The target was Xaa-Pro aminopeptidase from Bacteriovoracales, possibly a single domain of it: MKINQQLNDGDLLLIDAGSQLNNYATDITRTFPVNGKFTGIQKEVYEIVLEAQKTAISHSWPERTSPELHKSTCNVLTQGLIDLKVLVGSLEENLEKGTFRKYFPHGTGHWLGLDVHDQNPYLDENDDPIKFEPGVIFTIEPGLYFPAEDASLPEELKGIGIRIEDNILITENGHENLSAMIPKEIKEIEEACEKDYRDFILNLFLFFQ

The starting design was a 73-residue minibinder: MKLRVEVEVAIEDANDGVRVIVIVIRVIFEDDKGDGKRVRVINLLLAIVVPENRKEGEEIRVYVRIFVQRRRQ

The predicted pose of the binder on its target:
């Protein structure tokens, strides 16, 4: 496959890749600097997204729900947007008004695997959020995107977009990050950009019982 | 720089009745002039472990979406 697209120093590449073999699925996003190094402002945005991603993963336990994870994601991203001077006012005000949605316009994640035929398995028959059970797999993929044409943004933020996505298995006693072996720390990303990425291996162990 | 994507699928039989399917997604960055002087490669490896005795002919679907995030000039 060949994609004809011009790349410049200072660009970021957001690579969203996955596979499916019957009921086995993967869905991974990593964001890379084209010239191998993030700028200072890109690192600031990256760290906010990474913190949100790690925080949402830390809440991925049995009996938790997707809205709970999304709330934690929105809290971290909204505080980061305030710290970047993109949003003004208190965290509570911005969360209530949903001002963060302009820069984070999607959910924290979605289900993977066998029982996604429903396509919307997030609510039970009483419209209550479905609680996570051991054996479910979902993505956690917060992101921040600053449109290049948005005149209200600080100039240095315009055109930055970052998303970090992992595949999370709920276990009896917590979770397992099935894509943990794929680097996502800034230092690791920059080091990997100078080397072959052959050590990036996503293992999804789904055995039929 | 010009962007090119290559996808390679390798299947390895493992002991213990499982098969490992490795999908390598190579994202290749080449100089705009096409002479290959500045080449950077990102390999993303996806591994799927399945039972060895599963039915033959099952289809593997792979996707790659690449978004360039660029500052306005």

At the site, the binder's fourth strand paired backbone to backbone with the target strand running from Leu12 to Gln20, while its first strand lay along the target's N-terminus. All structures and outcomes here were computed, so experiments might show different effects on binding.

The first step swapped the binder's phenylalanine 29 to isoleucine, leucine 45 to lysine, glutamate 58 to methionine and arginine 72 to glutamine. The prediction came out about level, so the start remained the working design. Position 45 lost its backbone hydrogen bond to the target's Leu202, and position 58 traded a hydrogen bond with the target's Asn22 for contact with Leu21.

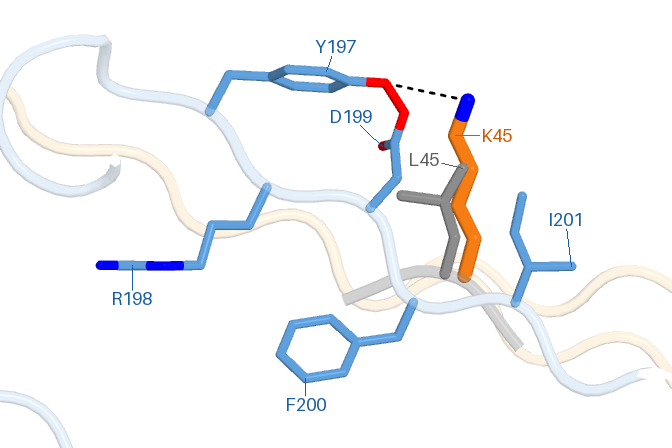
Leucine 45 to lysine near the target's Tyr197 to Ile201, with the old side chain gray, the new one orange and target residues blue. The close-ups each come from a single predicted structure, whose polar contacts are dashed; the text counts only contacts that most of the models share.

Next came isoleucine 60 to leucine, tyrosine 63 to arginine, phenylalanine 67 to tyrosine and arginine 70 to lysine. This set came out ahead in the prediction and became the working design. On the fourth strand, Tyr63 had hydrogen-bonded to the target's Asp27, whereas Arg63 formed salt bridges with both Asp16 and Asp27. Positive charge suited that acidic pair, though no swap was isolated. The binder's Lys70 kept the salt bridge to the target's Asp11 but lost a backbone bond to Gly159.

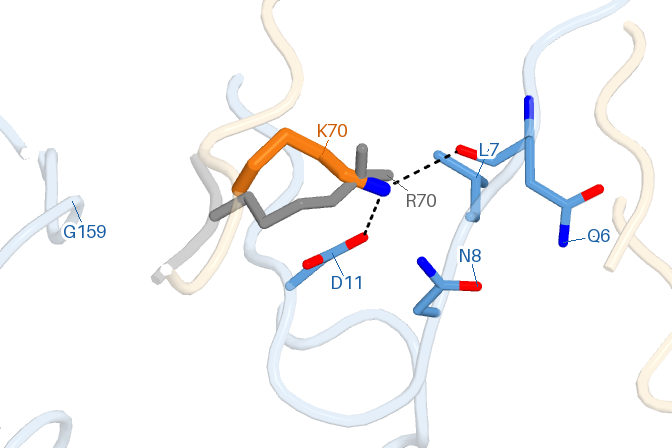
Arginine 70 to lysine, beside the target's Gln6, Asp11 and Gly159.

Arginine 4 to methionine, proline 51 to methionine and glutamate 58 to glutamine together came out behind in the prediction and were dropped. Position 51 moved from the target's Tyr24 to Leu21, and the binder's Val50 lost both, although Val49 picked them up. That rearrangement at the end of the third strand may have been the cost.

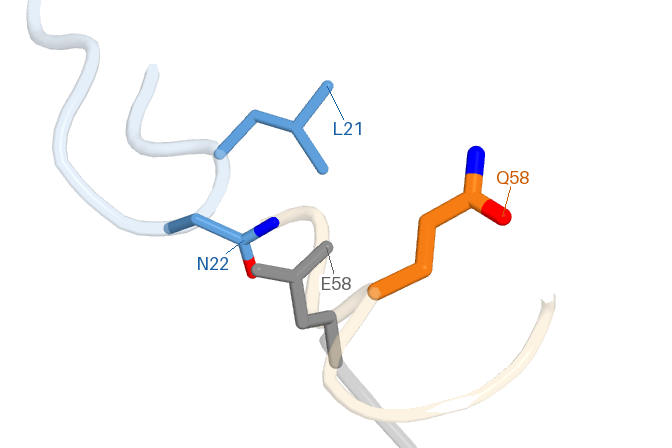
Glutamate 58 to glutamine, near the target's Leu21 and Asn22.

The fourth step combined valine 5 to phenylalanine, glutamate 58 to methionine, valine 68 to methionine and glutamine 69 to serine. It fell far behind in the prediction and was discarded. The complex could not be placed reliably, leaving no new contacts to interpret. The binder's Val5 had rested against the target's Met1, and Val68 against Gln5 and Leu7, so larger side chains might have crowded those spots.

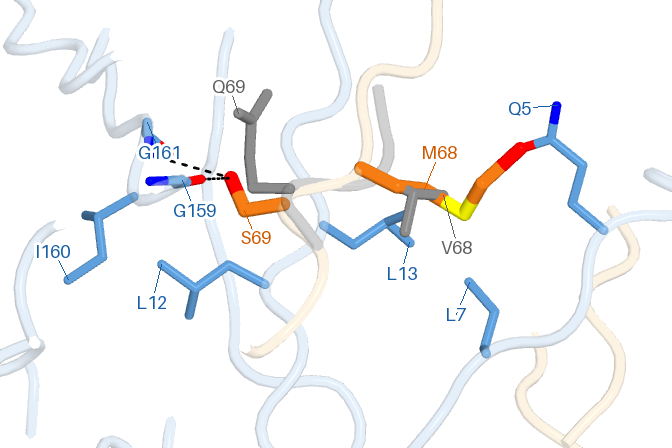
Glutamine 69 to serine and valine 68 to methionine, with the target's Gln5, Leu7, Leu12 and Gly161.

With arginine 54 to isoleucine, arginine 65 to lysine and glutamine 69 to phenylalanine, the design came out ahead in the prediction, and all three swaps were carried forward. Gln69 had touched the target's Leu12 and Gly161. Phe69 kept the backbone bond to Leu12 and spread its ring across Leu14, Tyr145, Gly159, Ile160 and Gly161. Glycines leave room for a flat ring to lie close, making this a plausible but unproven source of the gain.

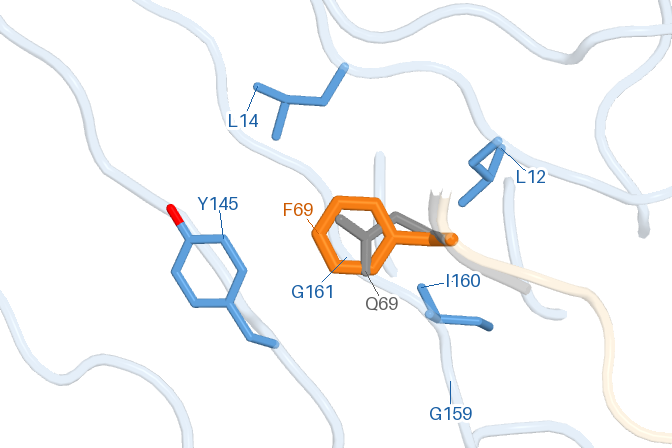
Glutamine 69 to phenylalanine, among the target's Leu14, Tyr145 and Gly159 to Gly161.

Valine 50 to lysine, made alone, landed far behind in the prediction and was rejected. Val50 had nestled against the target's Leu21 and Tyr24, but the lysine found no lasting partner. The whole binder shifted, losing contacts as distant as the target's Met1 and Ile3. This nonpolar patch apparently tolerated a long, charged side chain poorly.

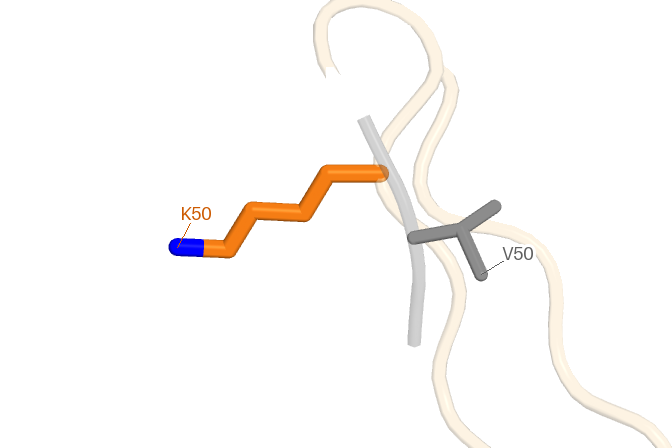
Valine 50 to lysine, with the old binder laid onto the new pose and no target residue close enough to draw.

Phenylalanine 29 to isoleucine then returned on its own, came out ahead in the prediction and joined the working design. Both side chains reached from the second strand to the target's Leu13 and Val34, so their partners did not explain the gain. Perhaps the smaller residue let neighbors settle, since the binder's Met1 now met the target's Asn8, Asp9 and Val34, though other contacts were lost.

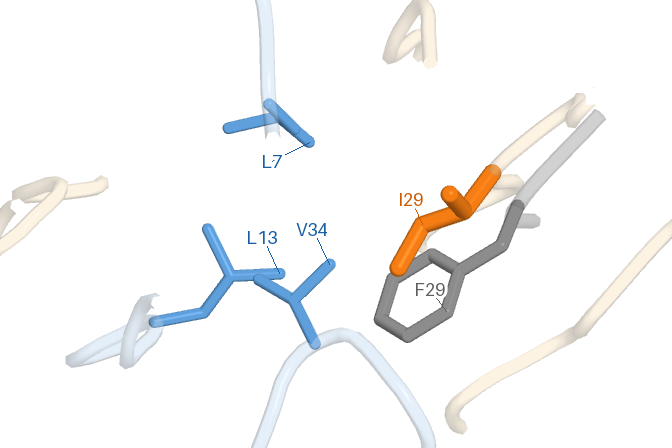
Phenylalanine 29 to isoleucine, beside the target's Leu7, Leu13 and Val34.

The eighth step took isoleucine 48 to lysine, isoleucine 54 to valine, lysine 55 to glutamate and phenylalanine 69 to tyrosine. The prediction put it behind, and it was set aside. Lys48 gained hydrogen bonds to the target's Ser19 and the Tyr24 backbone but surrendered the isoleucine's contacts with Gln20, Leu21 and Thr26, possibly a poor exchange. Tyr69 kept the phenylalanine's partners, although its hydroxyl could have carried a cost of its own.

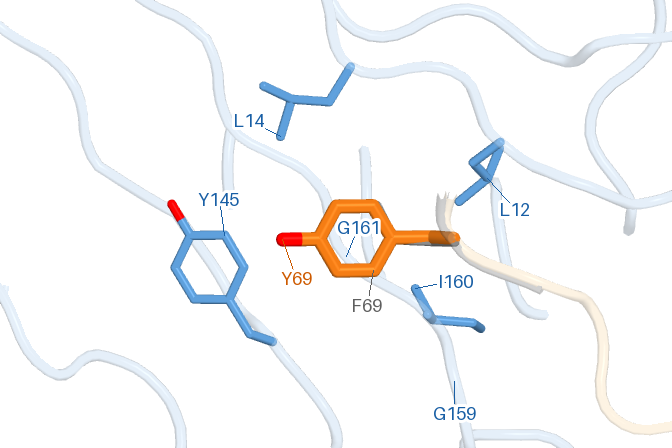
Phenylalanine 69 to tyrosine, with the target's Leu14, Tyr145 and Ile160.

Leucine 45 to valine, valine 50 to glutamate and arginine 71 to histidine came out behind in the prediction, leaving the working design unchanged. The binder's Glu50 hydrogen-bonded to the target's Asn22 and still touched Tyr24, but left Leu21. Charge at position 50 was again a suspect. Val45 also lost the target's Leu204, while His71 preserved the arginine's contacts.

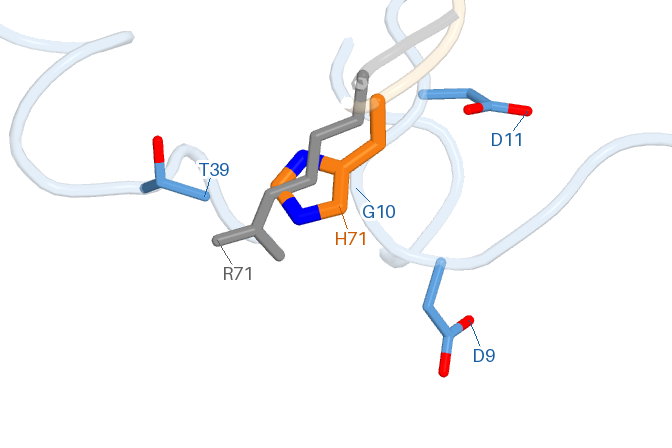
Arginine 71 to histidine, near the target's Gly10 and Asp11.

After isoleucine 11 to leucine, arginine 71 to glutamine and arginine 72 to glutamine, the prediction was essentially tied, and none was kept. The binder's Ile11 had only grazed the target. Position 71 bonded to the target's Asp11 through its backbone, which glutamine could do equally well, and Gln72 reached the target's Ala148 and Lys158 without evident benefit.

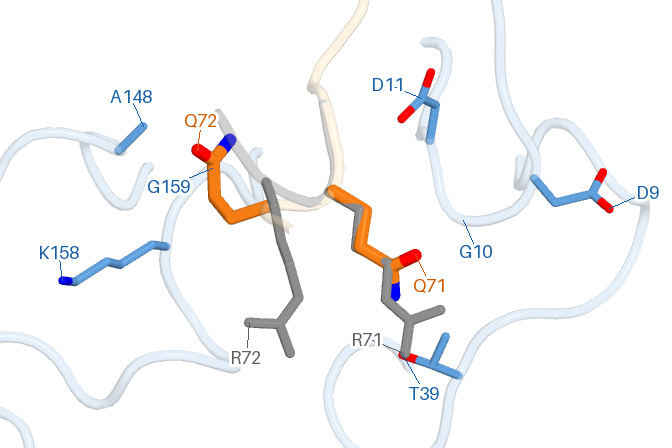
Arginines 71 and 72 to glutamine, with the target's Gly10, Asp11, Ala148 and Lys158.

The following step changed leucine 3 to phenylalanine, arginine 63 to lysine and phenylalanine 69 to leucine. It drew level in the prediction and was not adopted. Yet Phe3 lost the target's Ile3, Lys63 lost the salt bridges to Asp16 and Asp27, and Leu69 no longer reached Tyr145, Gly159 or Ile160. The contacts did not explain the tie, which cautioned against calling the arginine or the ring essential.

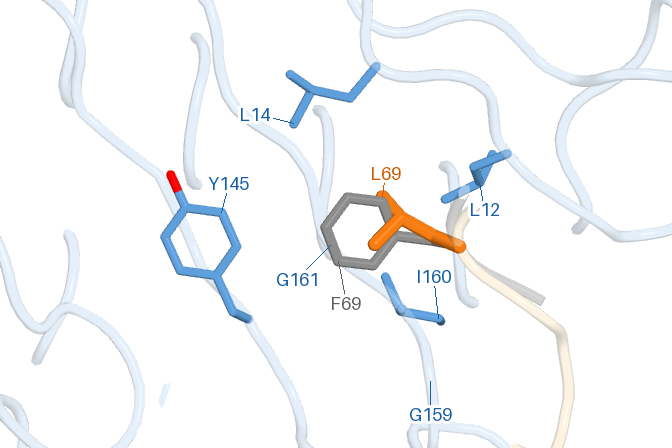
Phenylalanine 69 to leucine, among the target's Leu12, Leu14, Tyr145 and Gly161.

Arginine 72 to lysine left the prediction much as it was, and the arginine stayed. This tail position went from brushing the target's Glu155 to touching Lys158, suggesting a rim with little preference between the two side chains.

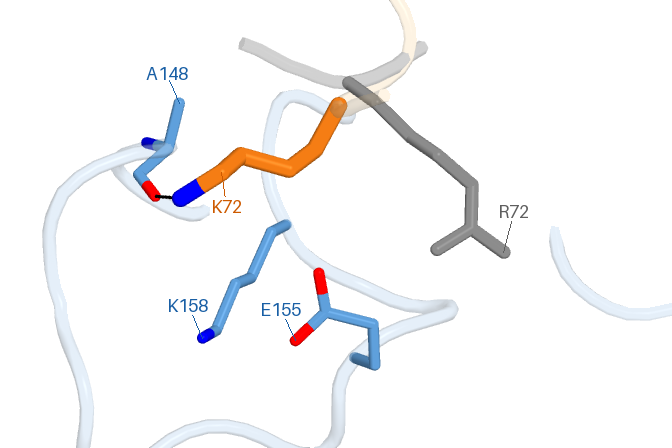
Arginine 72 to lysine, near the target's Ala148, Glu155 and Lys158.

A lone swap of leucine 45 to proline came out ahead in the prediction and entered the working design. Leu45 had leaned on the target's Phe200 and Leu204, whereas the proline met Ile182. Proline restricts the backbone and usually disrupts strands, but here it may have favored a useful local shape. The contacts alone gave no clear reason, especially as the binder's Ile48 and Val50 lost the target's Leu21.

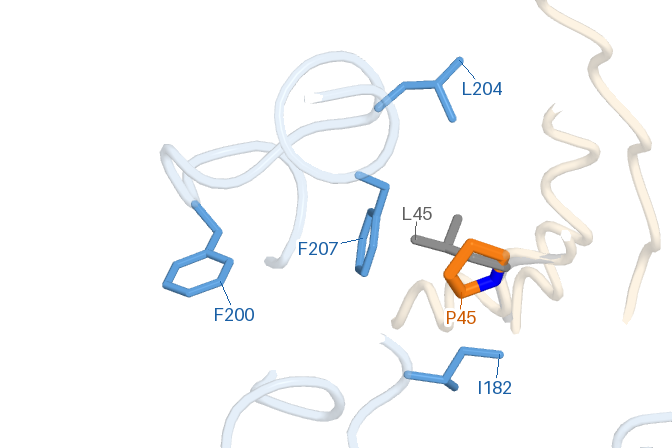
Leucine 45 to proline, with the target's Ile182, Phe200 and Leu204.

For valine 49 to isoleucine, the prediction hardly moved, so the valine was retained. It had skimmed the target's Tyr24, and the longer isoleucine reached Phe208 instead, a nonpolar contact that seemed to add little.

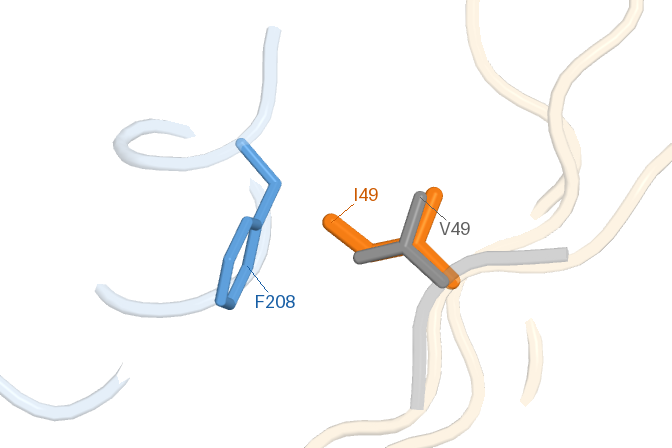
Valine 49 to isoleucine, beside the target's Phe208.

Glutamate 8 to asparagine, arginine 40 to methionine and arginine 71 to glutamate came out even in the prediction and were not carried forward. Met40 gave up the arginine's hydrogen bonds to the backbone of the target's Val34 and Asn35, while Asn8 gained contact with the target's Tyr197, so effects may have canceled. Glu71 kept its backbone bond to the target's Asp11 despite the reversed charge.

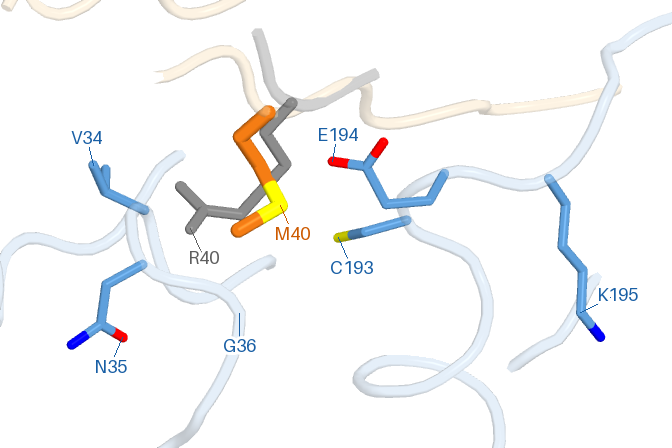
Arginine 40 to methionine, near the target's Val34, Asn35, Gly36 and Cys193.

The best design overall carried the swaps from the second, fifth, seventh and thirteenth steps. It came out far ahead of the start in the prediction, with a confidently modelled interface.

Its sequence was: MKLRVEVEVAIEDANDGVRVIVIVIRVIIEDDKGDGKRVRVINLPLAIVVPENIKEGEELRVRVKIYVFKRRQ

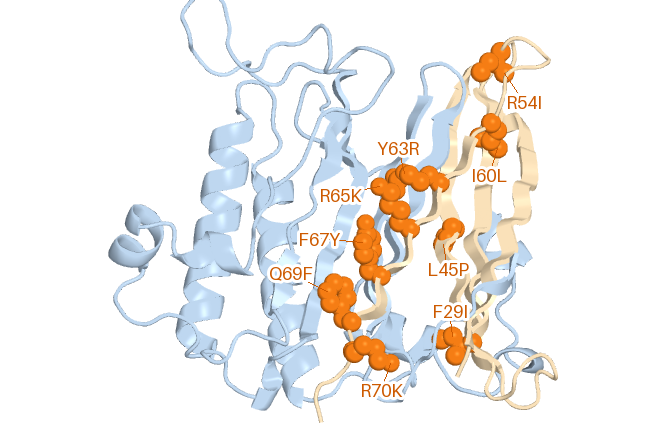
The final complex, with the target pale blue, the binder pale orange and side chains that differ from the start as orange spheres.

Taken together, the predictions favored a binder whose residues 61 to 69 paired with the target's Leu12 to Gln20 strand. Along it, they favored arginine at 63 facing the target's Asp16 and Asp27, and a nonpolar residue at 69 over Leu14 and Gly161. Both arrived in groups of swaps, and a variant with lysine and leucine at those positions held level. The binder's Lys70 supplied a salt bridge to the target's Asp11.

The clearest single preferences were isoleucine at 29 against the target's Leu7, Leu13 and Val34, proline at 45 against Ile182, and valine over lysine at 50 against Tyr24. Binder positions 71 and 72 looked tolerant. The predictions argued for avoiding charge at 50 and, less certainly, lysine at 48 or bulkier residues at 5 and 68.